The target was a CSD domain-containing protein from Actinomycetes, possibly a single domain of it.

Target sequence: MVPATVYRWKPTNGTGVIRTDDGTYVWFHVSDLDGLRYADVHEGLPVEVVIDWTPQDKFECRAEHVRPPSPLSAP

Starting nanobody, numbered sequentially rather than by an antibody scheme: EVQLVESGGGLVQPGRSLTLSCAASGFTVSGNNVGWYRQAPGKQRELVAAIEPRTIRYADSVKGRFTISRDNAKNSIYLQMNSLRPEDTALYYCAARYVDYPYMYWGQGTQVTVSS

Co-folded model of the target and the binder:
Amino acid sequence: MVPATVYRWKPTNGTGVIRTDDGTYVWFHVSDLDGLRYADVHEGLPVEVVIDWTPQDKFECRAEHVRPPSPLSAP
Amino acid sequence: EVQLVESGGGLVQPGRSLTLSCAASGFTVSGNNVGWYRQAPGKQRELVAAIEPRTIRYADSVKGRFTISRDNAKNSIYLQMNSLRPEDTALYYCAARYVDYPYMYWGQGTQVTVSS
Repeated sequence: MVPATVYRWKPTNGTGVIRTDDGTYVWFHVSDLDGLRYADVHEGLPVEVVIDWTPQDKFECRAEHVRPPSPLSAP
Repeated sequence: EVQLVESGGGLVQPGRSLTLSCAASGFTVSGNNVGWYRQAPGKQRELVAAIEPRTIRYADSVKGRFTISRDNAKNSIYLQMNSLRPEDTALYYCAARYVDYPYMYWGQGTQVTVSS
């Protein structure tokens, strides 16, 4: 799991982009949400992400899982 | 305009070595994210190796055999591929991204074929 923040969110499409704390941009779909409610997703939301290094569209990787941050990894 | 031009691919026997090169223009390699991806027939494109600002990343399948490097003065990226295996057969793409920009730039690819 890597600490990150939701960078872009398109609720009508159910897709978005997460930016990790170390600067990786990760594409995600609502089906990748794990322990997060669709209604709570917004730009700026702290998350943790499991990265799949398969490119998606113009992005270098996609999310395998997008989860709430653990208390120990919160900034 | 950003251009990434790969070279160095070819047909080689298993166990042999190849060096791939990528010349960048319109993009500064120094200080940014650069890497190599590959796509085998019928498979999705996958990361092979990347240089990020604070780390170098390798796919598990290539660790110990492949080495990514860059030459900032020549604005170029390299992939040294040793102990090549048939499963390394793929189209190899140079890829680059500015640290503050979400989209990757991609080269056209160079074919590596490892066959007896």

Every structure and binding outcome described here was computed, and none was measured.

## Variant 1: R57V+M104Q

In the starting binder, R57 in CDR2 rested against target W53, while M104 in CDR3 touched target E60 and shared a backbone hydrogen bond with target K58. With R57V+M104Q in place, predicted binding was far weaker than for the starting design, which remained the running best. No reliable binding orientation emerged, so the contacts could not explain the loss.

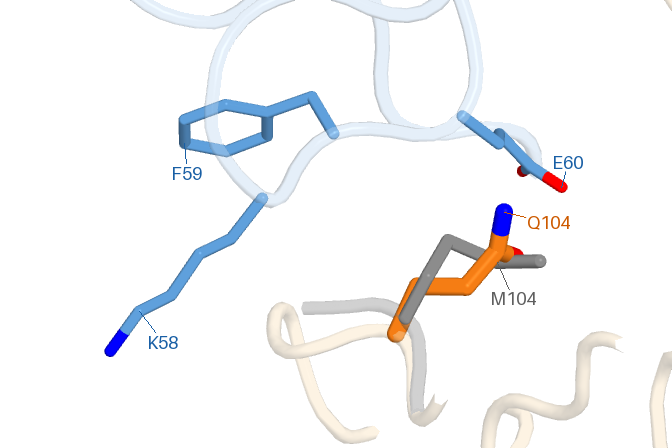
M104Q overlaid on the earlier pose near target K58, F59 and E60, with the old side chain gray, the new one orange and the target residues blue. The close-ups each come from a single predicted structure, whose polar contacts are dashed; a bond that most other predictions lack is treated as absent in the text.

## Variant 2: E52N+Y103E

Binder E52 in CDR2 lay near the like-charged target D22, and Y103 in CDR3 hydrogen-bonded to target R8 while touching target K58 and F59. When the binder was modified through E52N+Y103E, its predicted affinity rose, making this the running best. N52 only grazed target D22, E103 kept the packing without the hydrogen bond, and binder M104 gained contact with target K58. Removing a long acidic side chain from beside target D22 may have eased repulsion, although neither mutation was tested alone.

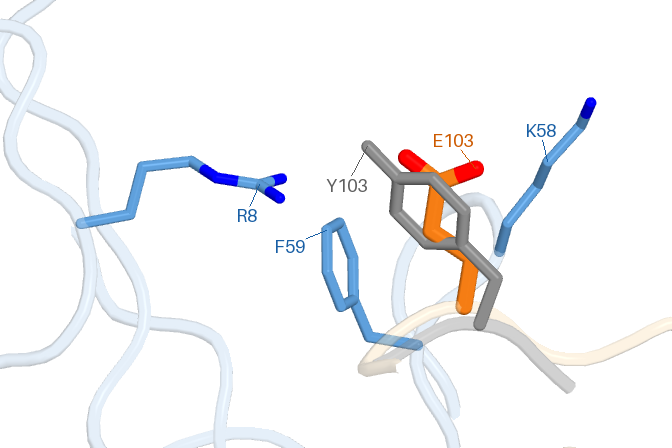
Y103E beside target R8, K58 and F59.

## Variant 3: V99W+M104K

In CDR3, V99 skimmed target Y25, whereas M104 lay against target K58, F59 and E60. Introduced into this binder, V99W+M104K was a severe setback for predicted binding and was discarded. The complex could not be modelled confidently. Either the bulk of tryptophan or a charge replacing the nonpolar methionine may have disturbed the fit.

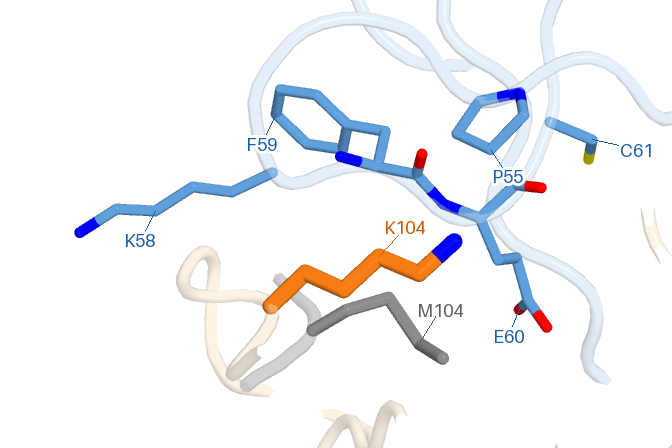
M104K overlaid on the earlier pose near target P55, K58, F59 and E60.

## Variant 4: Y101I

Y101 in CDR3 made only glancing contact with target Y25. The Y101I variant was predicted to bind more strongly and became the running best. I101 itself remained marginal, but binder P102 now touched target R8, and binder E103 formed a salt bridge with that arginine. The benefit was therefore probably indirect, with the smaller, branched residue letting the neighboring loop settle against the target.

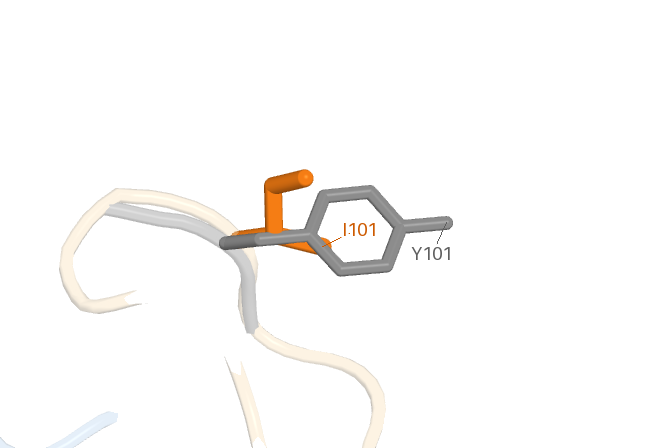
Y101I, with no target residue near enough to be drawn.

## Variant 5: E103P

Binder E103 paired with target R8 and leaned on target K58 and F59. For predicted binding to the target, E103P was strongly unfavorable, and it was dropped. No dependable complex was obtained. Proline cannot form the salt bridge and also constrains the backbone, either of which could have unsettled CDR3.

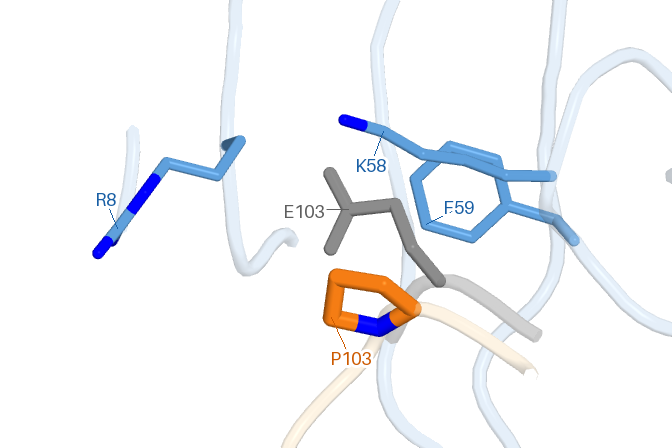
E103P beside target R8, K58 and F59.

## Variant 6: V99I+P102Y

Binder V99 scarcely reached target Y25, while P102, also in CDR3, nestled among target Y7, R8, Y25 and F59. With V99I+P102Y in place, modelled binding was far weaker than for the running best, which was retained. I99 stayed peripheral, and Y102 kept the aromatic contacts and hydrogen-bonded to target R8. However, binder E103 lost its salt bridge and its contact with target F59, suggesting that the larger ring displaced its neighbor.

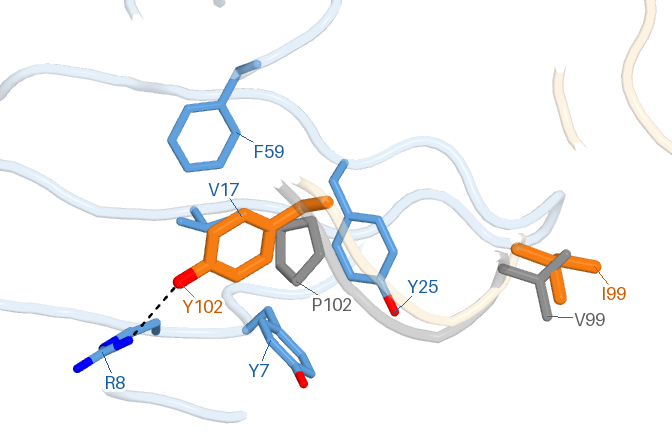
V99I+P102Y with target Y7, R8, V17, Y25 and F59.

## Variant 7: R57K+D100N

Binder R57 lay on target W53, and D100 in CDR3 brushed target Y7 and Y25. When the binder was modified through R57K+D100N, its predicted affinity held steady, and the running best was unchanged. Both new residues reproduced the old contacts. Lysine apparently offered the tryptophan a similar long, cationic side chain, and the charge at position 100 seemed dispensable.

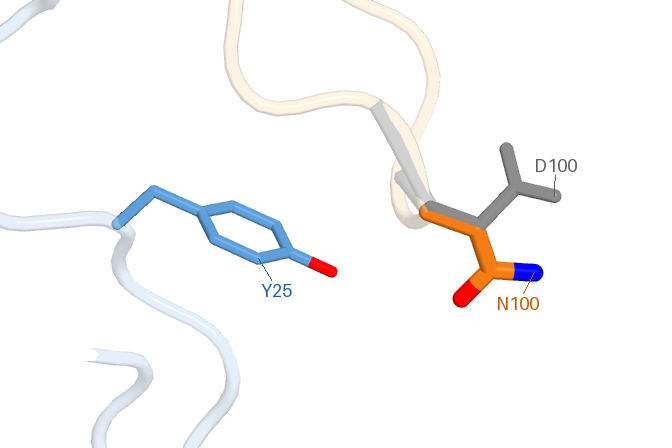
D100N near target Y25.

## Variant 8: N52D

Binder N52 had no consistent target contact in the running best. Introduced into this binder, N52D was a neutral change for predicted binding and was not kept. D52 likewise found no steady partner. Being shorter than the original glutamate, aspartate may have held its charge clear of target D22.

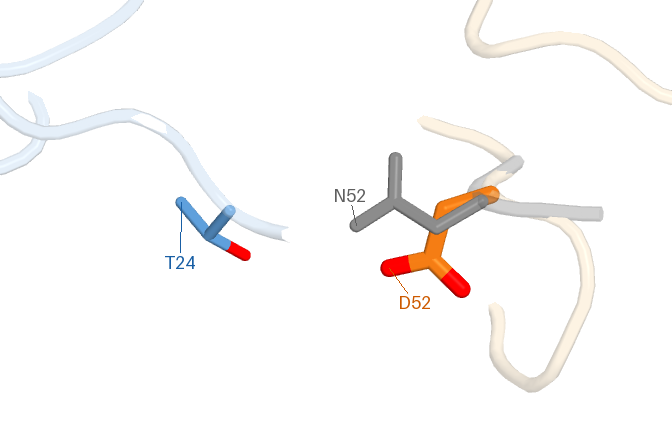
N52D near target T24.

## Variant 9: R97F+P102L

R97 in CDR3 hydrogen-bonded to the backbone of target G23, lay against target Y25 and E60, and formed a salt bridge with the latter. Binder P102 touched target Y7, R8, Y25 and F59. The R97F+P102L variant was expected to bind much less strongly and was rejected. Its placement on the target was uncertain. Phenylalanine cannot supply arginine's polar interactions, and leucine lacks proline's rigidity, so either could have contributed.

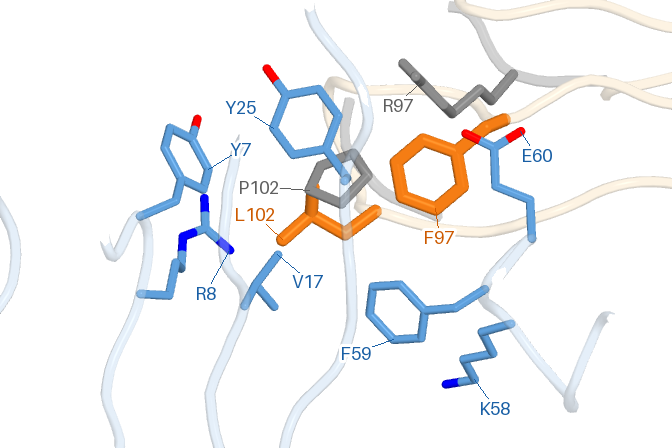
R97F+P102L with target Y7, R8, Y25, F59 and E60.

## Variant 10: P102D

Binder P102 occupied the largely aromatic patch of target Y7, R8, Y25 and F59. Against this target, P102D was computed to be highly unfavorable, and proline was retained. D102 still touched the three aromatic residues but not target R8. Binder E103 lost its salt bridge, and binder R97 and M104 lost packing against target E60 and F59, respectively. A carboxylate probably suited this patch poorly, and losing proline may have loosened the loop.

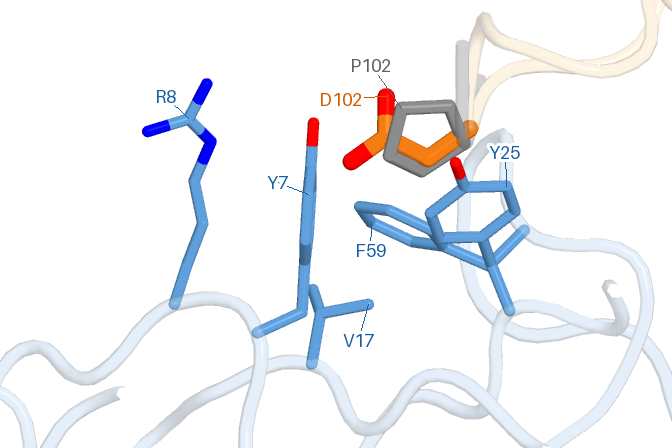
P102D among target Y7, R8, V17, Y25 and F59.

## Variant 11: R54G+M104L

Binder R54 in CDR2 had no stable target contact, while M104 touched target K58, F59 and E60. With R54G+M104L in place, predicted binding was about the same as for the running best, which stood. G54 remained uninvolved, and L104 preserved the backbone bond to target K58 but packed only against target E60. Binder P102 gained target V17, whereas framework L47 lost its backbone bond to target W53 and binder R97 its packing against target E60. Leucine thus seemed an adequate nonpolar substitute for methionine.

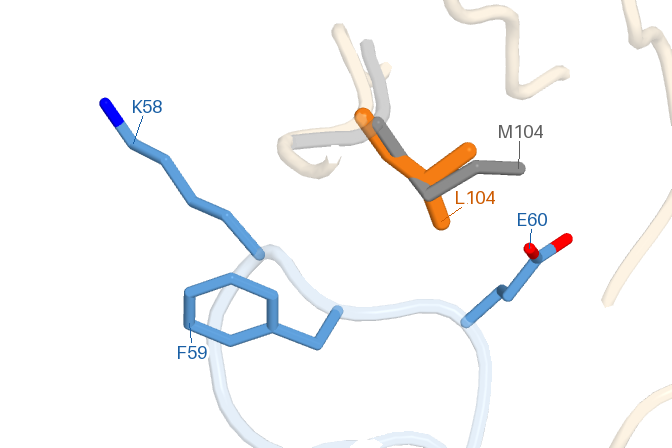
M104L beside target K58, F59 and E60.

## Variant 12: N33Y+M104L

N33 in CDR1 only grazed target G23, and binder M104 again lay against target K58, F59 and E60. When the binder was modified through N33Y+M104L, its predicted affinity rose, and both mutations were carried forward. Y33 rested against target E60, while L104 touched target K58 and E60 and kept its backbone bond. Binder V99 and D100 gained backbone hydrogen bonds to target Y25 and Y7, respectively, and the changes at binder L47, R97 and P102 seen in variant 11 recurred. Because that variant also carried M104L and was neutral, the added reach of tyrosine was the likelier source of the gain, though it was not tested alone.

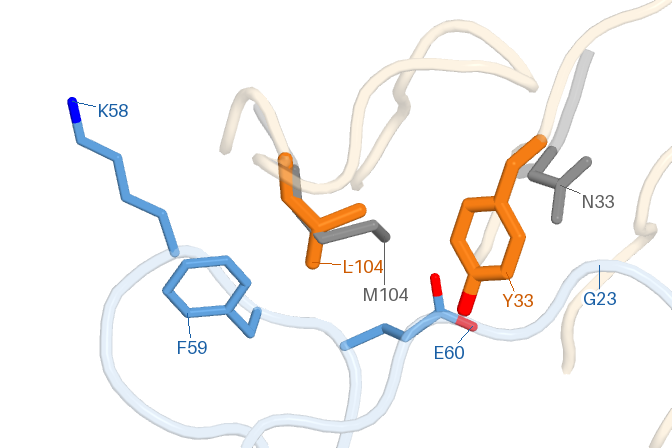
N33Y+M104L with target G23, K58, F59 and E60.

## Variant 13: R97I

Binder R97 linked the backbone of target G23, the side of target Y25 and the charge of target E60. Introduced into this binder, R97I was a major setback for predicted binding and was not adopted. No credible bound arrangement was found. A short hydrocarbon side chain can form neither the hydrogen bond nor the salt bridge, which probably explained the loss.

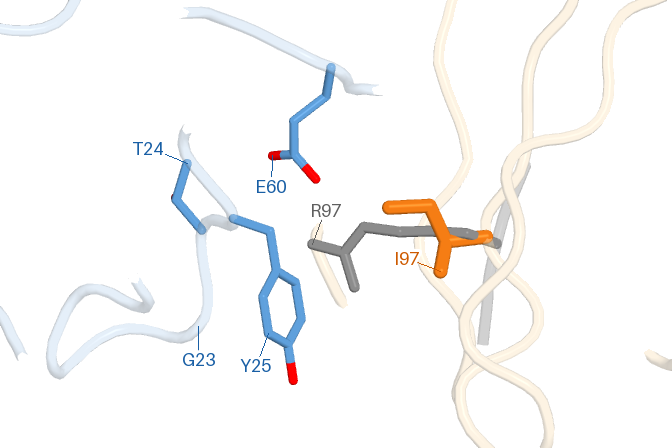
R97I overlaid on the earlier pose near target G23, T24, Y25 and E60.

## Variant 14: P102M+E103I

Binder P102 contacted target Y7, R8, V17, Y25 and F59, while E103 paired with target R8 and touched target K58 and F59. The P102M+E103I variant was predicted to bind far less strongly and was set aside. Both new residues kept the packing partners, but the salt bridge disappeared. Binder D100 also lost its bond to target Y7, and binder L104 its packing against target K58. Nonpolar contact apparently could not replace the charge pair, the rigid proline or both.

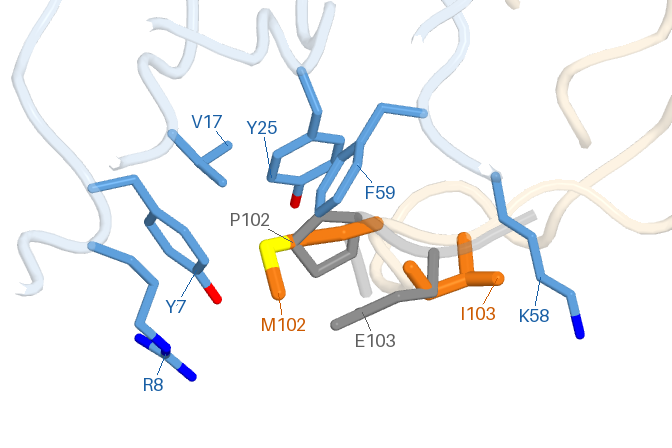
P102M+E103I with target Y7, R8, V17, Y25, K58 and F59.

## Variant 15: N52L+I101E

Binder N52 by now hydrogen-bonded to the backbone of target G23, and I101 skimmed target Y25. For modelled binding to the target, N52L+I101E was unfavorable, leaving the running best in place. L52 merely brushed target D22 and T24, E101 stayed marginal, and binder P102 lost contact with target V17. The missing hydrogen bond was a plausible cause, but an effect of glutamate on the loop could not be excluded.

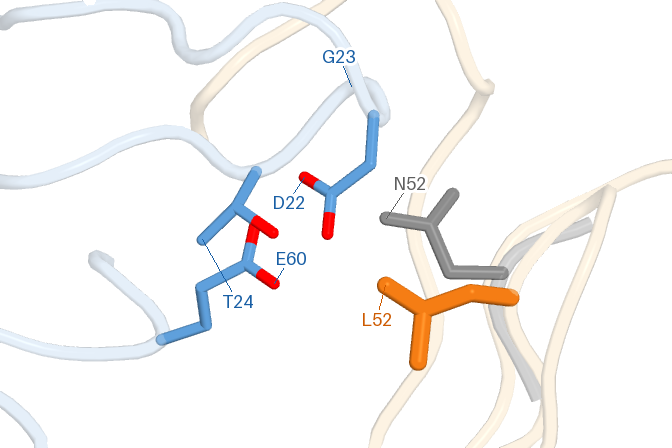
N52L near target D22, G23, T24 and E60.

## Variant 16: R97N

Binder R97 still engaged target G23, Y25 and E60. With R97N in place, predicted binding was far weaker than for the running best, so arginine stayed. The binder could not be positioned with confidence. Together with R97I, this suggested that neither hydrophobicity nor polarity sufficed without arginine's length and positive charge.

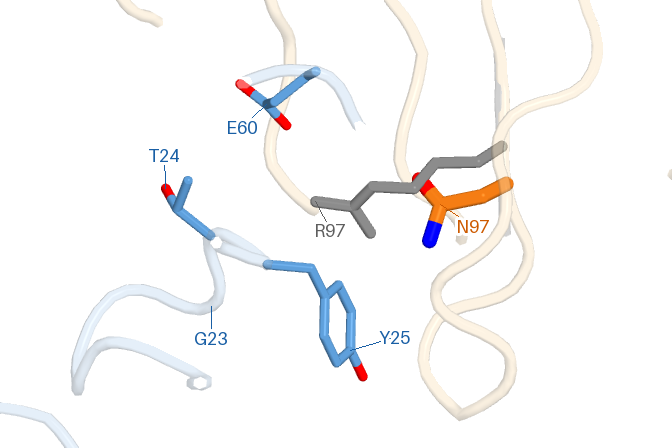
R97N overlaid on the earlier pose near target G23, T24, Y25 and E60.

## Variant 17: Y33N+I101Y

Binder Y33 lay against target E60, and I101 lightly touched target Y25. When two starting residues were restored through Y33N+I101Y, predicted affinity fell, and the variant was discarded. N33 only grazed target G23 and E60, and Y101 remained peripheral. Binder R97 regained packing against target E60, but binder V99 and D100 lost their backbone bonds, and P102 its contact with target R8. These losses mirrored the gains in variants 4 and 12, suggesting that both positions helped to seat CDR3.

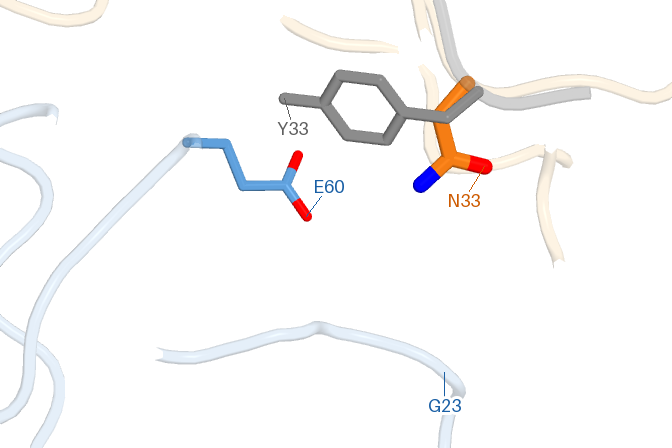
Y33N near target G23 and E60.

## The resulting design

The overall best was variant 12, which carried N33Y+E52N+Y101I+Y103E+M104L. It was predicted to bind far better than the starting design, with a confidently modelled interface.

Final sequence: EVQLVESGGGLVQPGRSLTLSCAASGFTVSGNYVGWYRQAPGKQRELVAAINPRTIRYADSVKGRFTISRDNAKNSIYLQMNSLRPEDTALYYCAARYVDIPELYWGQGTQVTVSS

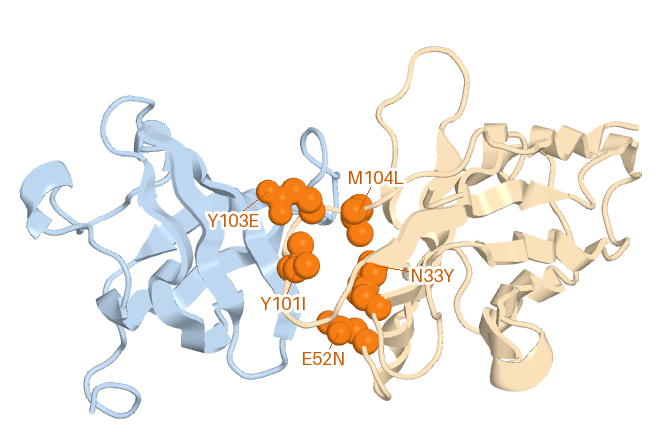
The whole final complex, with the target pale blue, the binder pale orange and the side chains that differ from the start as orange spheres.

The predictions favored an interface carried by CDR3. They called for arginine at binder position 97 to span target G23, Y25 and E60, a compact proline at 102 against target Y7, Y25 and F59, and glutamate at 103 to pair with target R8. Binder position 104 suited methionine or leucine, with its backbone bonded to target K58. Around this core, the preferred binder had tyrosine at 33, isoleucine at 101 and a short polar residue at 52. Arginine or lysine at 57 lay against target W53, and the unmutated framework residues Y37, Q44, R45, L47 and W106 covered target W53 to P55.

The predictions argued against short, uncharged replacements for binder R97, aspartate at 102 and proline at 103. On the less direct evidence of paired mutations, they also disfavored larger side chains at 102, a nonpolar residue at 103, and polar or charged residues at 104.